The surface we are looking at belongs to phosphoribosylanthranilate isomerase from Mammaliicoccus sciuri. It takes in the edge of the target's first strand, a neighboring helix and several loops. A 72-residue minibinder lays its own first strand along that edge and rests its second helix against the target's helix. Every structure and binding effect here is computed, not measured.

The target: MFIKCCGFQDKEAIETAVLNHVDAIGFITYPKSKRYVSVEEIKSLSKDIPQTIDIVAVVVNLTMVEIDELNRETSINTLQFHGDESVSFIQEVKEKYPHIKIYKALPANDQLLTNIEAFKNEVDLFLIDTPSKNYGGTGVSYD

The starting binder, our first lead: RDADLPPALNIFIDDGRITVKINRIDREFVDRIFRIFAEAGVDPDAVSYDPDSGRISASQPVDLDLFLRLLR

Predicted complex (target, then binder):
């Protein structure tokens, strides 16, 4: 079973998740989220997480400049693309950061298989999200 | 390649409260999550399931360490 814990804002909860051997620890970088954390907060929160755990920044339509800042300033090792990011944008990110893991969130709709086919060569893990009216949920898949 | 999805849980932490999102609507995993909340001491009436979003939520704080140990 793959277990991802997301929405962390404090070190005690992160330490608990690490001690319990979760597969991924996620930070939400979308400013309108109640669980938003800044690059500075991620820097402080992520520095002591073992790199054997996927340390995930959940991003929505960030620019390459913003992706660069996350990679430079924090200990993340994984990007979860949750917006409308193109295959070519993800390819550009992987070219610049060849060791980074890529998650892609996809809605569970009638385009799901088409979208999986489009991203499959660039993505290490798909998260299948049940469509909801005003909240993004996340599912998890892996290759 | 492998699009067959084993059970996967996305756990959201909000001020001591836990929301679990399952990767597909699966009665077996919903029942398992309800049992885990009960074993962690959460009042059954405080646990809700929204099938439209696939979310199972407790309206009271939960000991995260205990919850994760029971889940494993």
């Amino acid at each position: 079973m793959f277990i991802k814990c997301c929405g962390f804002q404090d070190k005690e909860a992160i330490e608990t998740a690490v001690l319990n051997h979760v597969d991924a620890i996620g930070f939400i970088t979308y400013p309108k989220s109640k669980r938003y954390v800044s690059v500075e907060e991620i820097k402080s929160l992520s520095k002591d997480i073992p790199q054997t755990i996927d340390i995930v920044a959940v991003v929505v339509n960030l620019t390459m400049v913003e992706i660069d800042e996350l990679n430079r300033e924090t200990s993340i090792n994984t990007l979860q693309f949750h917006g409308d990011e193109s295959v070519s944008f993800i390819q550009e990110v992987k070219e610049k950061y060849p060791h980074i893991k890529i998650y892609k969130a996809l809605p569970a709709n009638d385009q799901l298989l088409t979208n999986i086919e489009a991203f499959k060569n660039e993505v290490d893990l798909f998260l299948i999200d049940t469509p909801s009216k005003n909240y993004g949920g996340t599912g998890v898949s892996y290759d | 390649r492998d699009a067959d999805l084993p059970p996967a849980l996305n756990i959201f932490i909000d001020d001591g409260r836990i929301t679990v999102k399952i990767n597909r609507i699966d009665r077996e995993f919903v029942d398992r999550i309800f049992r885990i909340f009960a074993e962690a001491g959460v009042d059954p009436d405080a646990v809700s399931y929204d099938p439209d979003s696939g979310r199972i939520s407790a309206s009271q704080p939960v000991d995260l360490d205990l919850f994760l140990r029971l889940l494993r």

All substitutions are in the binder, and each step is compared with the current lead.

## Step 1: P7I/L68H

Loop residue P7 touches target M1 and hydrogen-bonds through its backbone to F2; helix residue L68 lies against target N20 and V22. Predicted binding is reduced. The variant has no reliable placement, so we cannot read its contacts or blame either substitution alone.

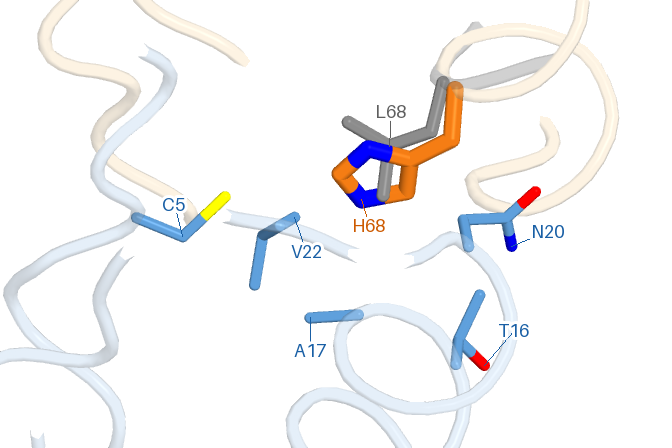
L68H near target T16, N20 and V22, with the old side chain gray, the new one orange and target residues blue. These views use one predicted model apiece and draw its polar contacts as dashes; the description keeps to bonds found in a majority of the models.

## Step 2: N10E

N10, on the binder's first strand, only grazes target K4, C6, T138 and V140. Glutamate here is predicted to be neutral. It forms a salt bridge with K4, apparently too little to matter alone, and the lead stays.

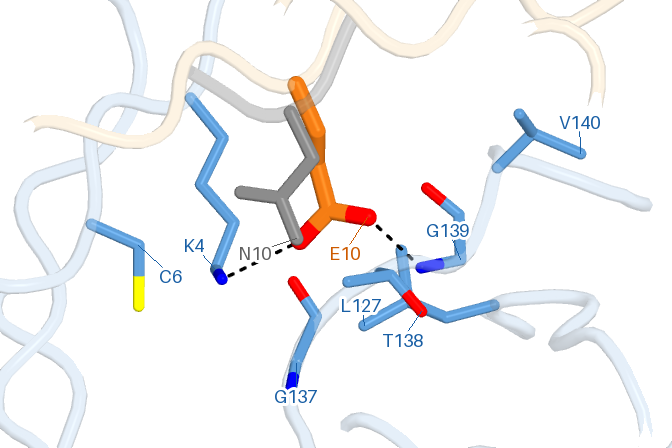
N10E among target K4, C6 and T138.

## Step 3: N10E/I13Y

Now N10E comes with a substitution at I13, which touches target F8 and makes a backbone hydrogen bond with C6. The pair is predicted to boost binding and becomes the current lead. E10 bridges to target K4, Y13 meets F8 and A13, and binder L64 also reaches F8. Since N10E alone changed little, the tyrosine probably makes the difference, perhaps by filling out this nonpolar patch.

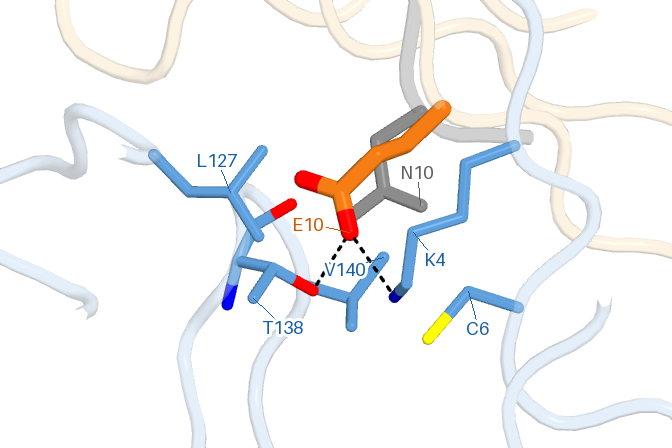
N10E beside target K4 and T138.

## Step 4: E10W

E10 lies against target T138 and pairs with K4. Tryptophan is predicted to be deleterious. It touches K4 and L127 but loses the salt bridge, and a bulky ring may be a poor neighbor for the charged lysine.

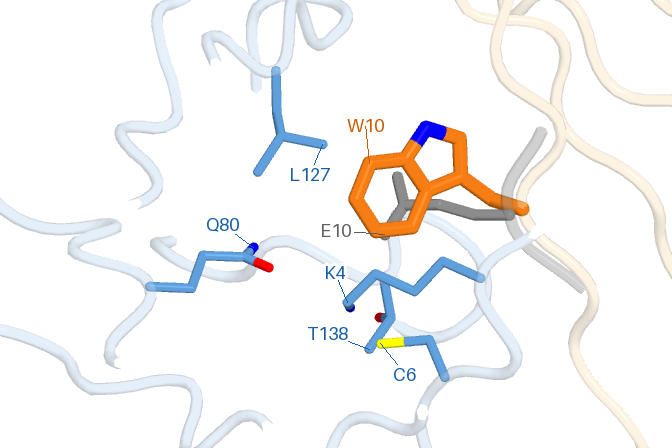
E10W near target K4 and L127.

## Step 5: L64E/L71E

Both leucines belong to the second helix: L64 covers target F8, A13 and T16, and L71 covers M1 and I3. Predicted binding is greatly reduced, and no dependable arrangement of the complex emerges. Putting charges against these largely nonpolar patches is the likely cost.

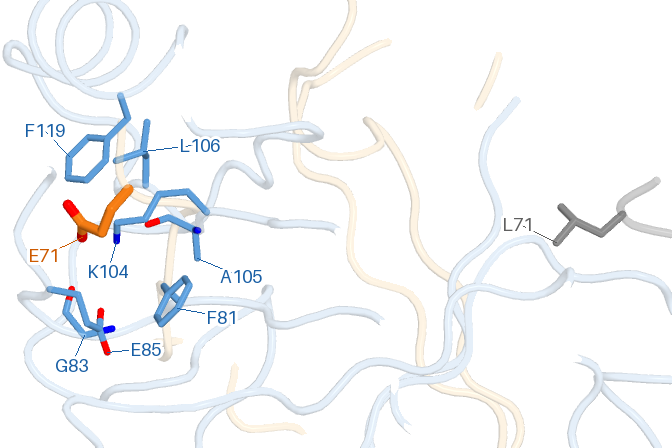
L71E, with the variant laid onto the earlier design's pose, and target F81, K104 and L106 drawn.

## Step 6: P7F/L71H

P7 makes its backbone bond with target F2, while L71 touches M1 and I3. Predicted binding is essentially unchanged, so we keep the lead. F7 retains the backbone bond, H71 holds only I3, and binder N23 gains a hydrogen bond to the backbone of target I128. Gains and losses may cancel.

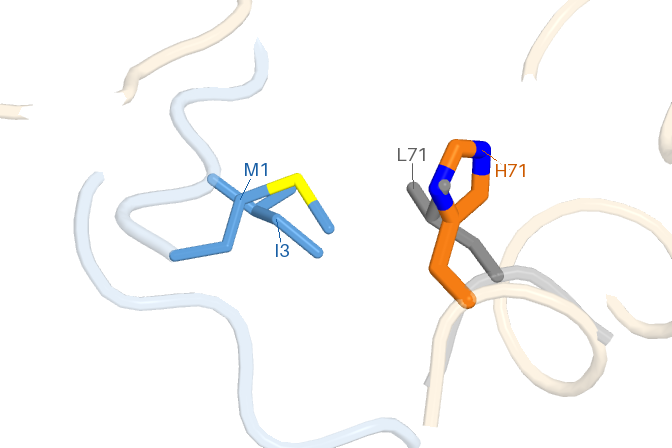
L71H beside target M1 and I3.

## Step 7: P7E

This time P7, backbone-bonded to target F2, changes alone. Glutamate is predicted to be beneficial, and we carry it forward. The F2 bond persists, and binder N23 again bonds to target I128. That also happened in the neutral step 6, so the contacts leave the gain unexplained.

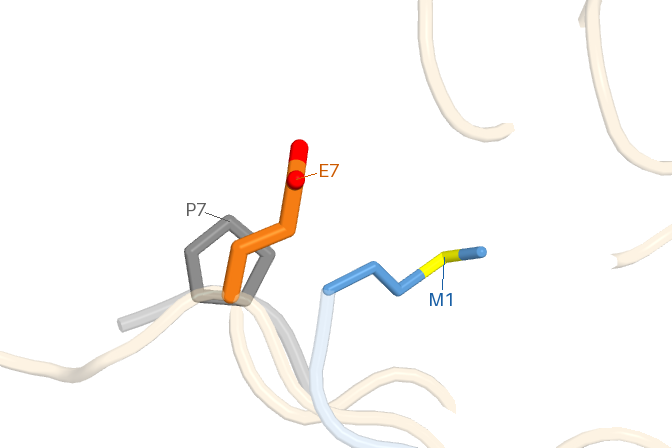
P7E near target M1.

## Step 8: F12N

F12, on the first strand, rests against target C6 and R35. Asparagine is predicted to diminish binding. It hydrogen-bonds to the C6 backbone but gives up the ring's packing, suggesting that a broad side chain is worth more here.

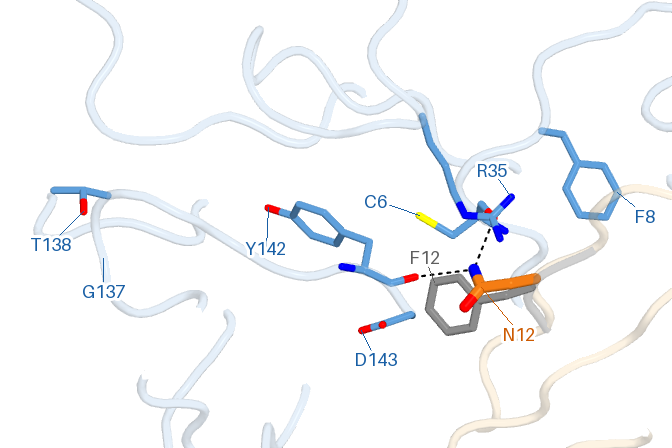
F12N near target C6 and R35.

## Step 9: A8N

A8 starts the same strand and touches target F2. With asparagine, predicted binding is reduced. N8 keeps that contact and even adds a hydrogen bond to the backbone of target F126. Possibly this does not repay the cost of taking a polar group out of water.

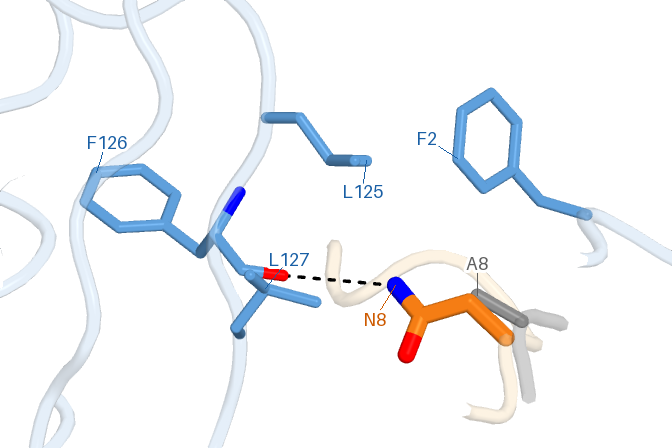
A8N among target F2, L125 and F126.

## Step 10: I11V/F12T

I11 bonds to the backbones of target K4 and C6 and touches C5; F12 covers C6 and R35. The pair is predicted to be deleterious. V11 preserves the isoleucine's contacts, while T12 keeps only R35. Together with step 8, this points toward the missing ring, though the valine may contribute.

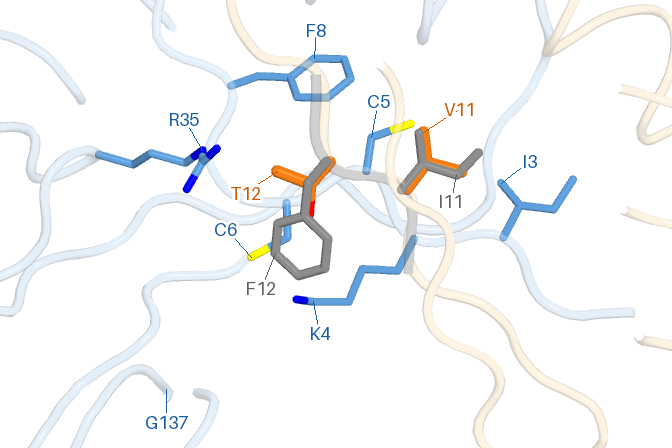
I11V/F12T along target K4, C5, C6 and R35.

## Step 11: L68Y

L68 sits among target T16, A17, N20 and V22. Tyrosine is predicted to diminish binding sharply. It reaches all of these and C5 too, but binder D65 loses target T16, and binder D14 loses its salt bridge with target R35. The ring may be too large to fit without disturbing the interface.

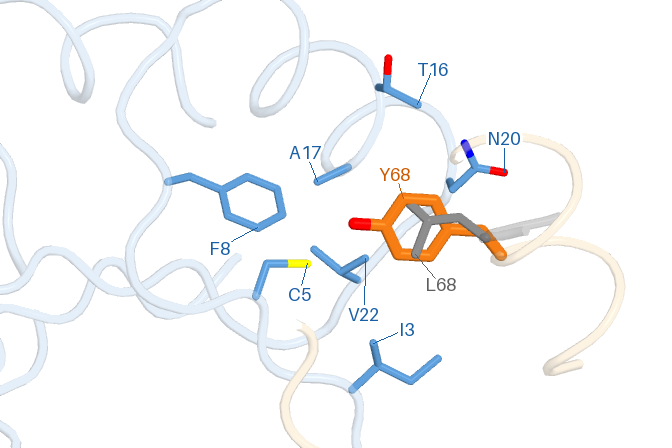
L68Y amid target C5, T16, A17, N20 and V22.

## Step 12: R1S/S53R

R1, at the binder's tip, has no lasting target contact, and loop residue S53 just brushes target T130. The pair is predicted to be neutral and is not kept. S1 grazes target L113, while R53 touches T130 and bonds to it through its backbone. These peripheral contacts seem to add little.

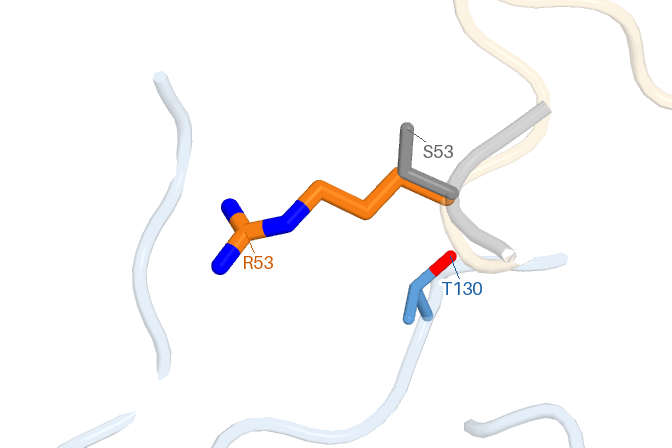
S53R beside target T130.

## Step 13: E7L/E10L

E7 supplies the backbone bond to target F2, and E10 the salt bridge to K4. This combination is predicted to be strongly deleterious. L7 keeps its bond and L10 touches target K4, G137 and T138, but the binder shifts, losing salt bridges to K4 and R35. Removing both charges plausibly unsettles the strand; we cannot apportion the effect.

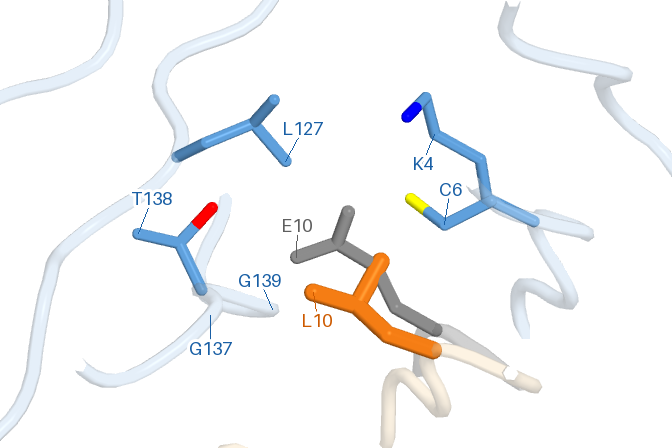
E10L near target K4, G137 and T138.

## Step 14: R1S/G54A

Neither R1 nor G54, on the binder's fourth strand, touches the target steadily. Predicted binding is improved, and this becomes the current lead. S1 skims target L113 and A54 skims T130, contacts too faint to explain the result. Alanine may stiffen the strand, but neither substitution is tested alone.

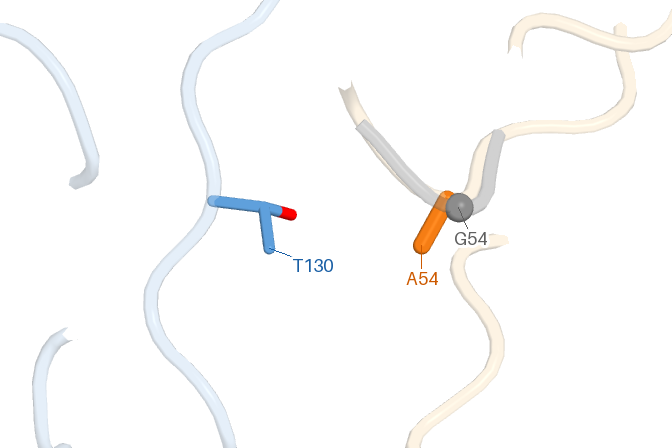
G54A next to target T130.

## Step 15: L5I/A8L

Loop residue L5 touches target I128, and A8 touches F2. Predicted binding is about the same, and the lead stands. I5 adds target I116 and L8 adds L125, but binder L9 loses target I3, perhaps offsetting the extra packing.

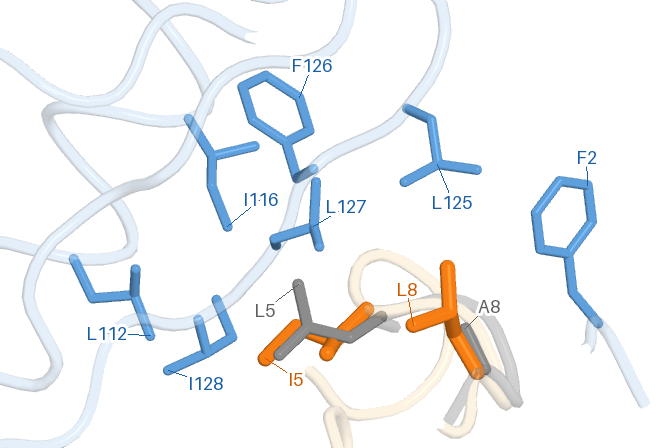
L5I/A8L among target F2, I116, L125 and I128.

## Step 16: E10M

We return to E10 and its salt bridge with target K4. Methionine is predicted to diminish binding. It touches K4 and C6 without pairing charges, and binder K21 and N23 lose hydrogen bonds to the backbones of target I128 and F126. As with tryptophan, a large nonpolar group seems ill suited here.

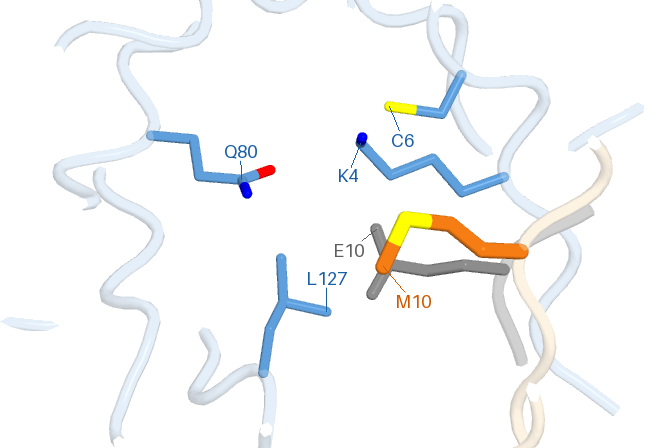
M10, from the E10M substitution, near target K4 and C6.

## Step 17: L64Q/D65W

L64 covers target F8, A13 and T16, while D65 touches T16 and hydrogen-bonds to N20. Predicted binding is severely reduced. Q64 bonds to the A13 backbone, but both it and binder Y13 lose F8. W65 lies against target T16, L19 and N20, without the hydrogen bond. Either the uncovered F8 or the lost bond could be responsible.

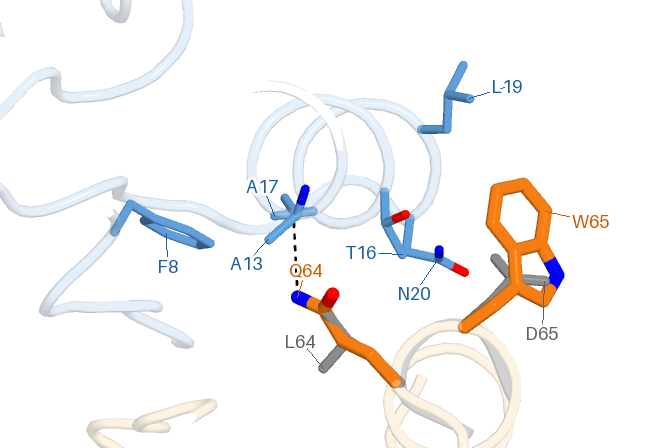
L64Q/D65W near target F8, A13, T16 and N20.

## What the target wants

The best design is the lead from step 14, carrying R1S/P7E/N10E/I13Y/G54A, and its predicted binding is greatly improved over the start.

Its sequence: SDADLPEALEIFYDDGRITVKINRIDREFVDRIFRIFAEAGVDPDAVSYDPDSARISASQPVDLDLFLRLLR

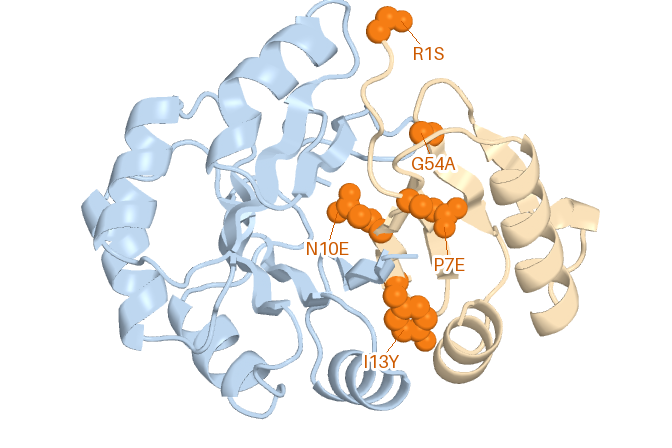
The final complex, with the target pale blue, the binder pale orange and side chains that differ from the start as orange spheres.

The predictions favor a binder strand whose backbone, at positions 7, 9 and 11, pairs with target F2, K4 and C6. Along it they prefer glutamate at 7, alanine over asparagine at 8, glutamate facing target K4 at 10, phenylalanine against C6 and R35 at 12, and tyrosine against F8 at 13. Binder D14 pairs with target R35, and K21 and N23 hydrogen-bond to the backbone around target I128, though these positions are never varied.

On the second helix, the predictions favor keeping leucines at 64, 68 and 71 over the target's nonpolar patches, with D65 bonded to target N20; apart from L68, that evidence comes from paired substitutions. They disfavor large nonpolar residues at 10, small polar ones at 12, tyrosine at 68, and charging 64 and 71 together. Above all, extra contacts help little when they cost the interface those it already has.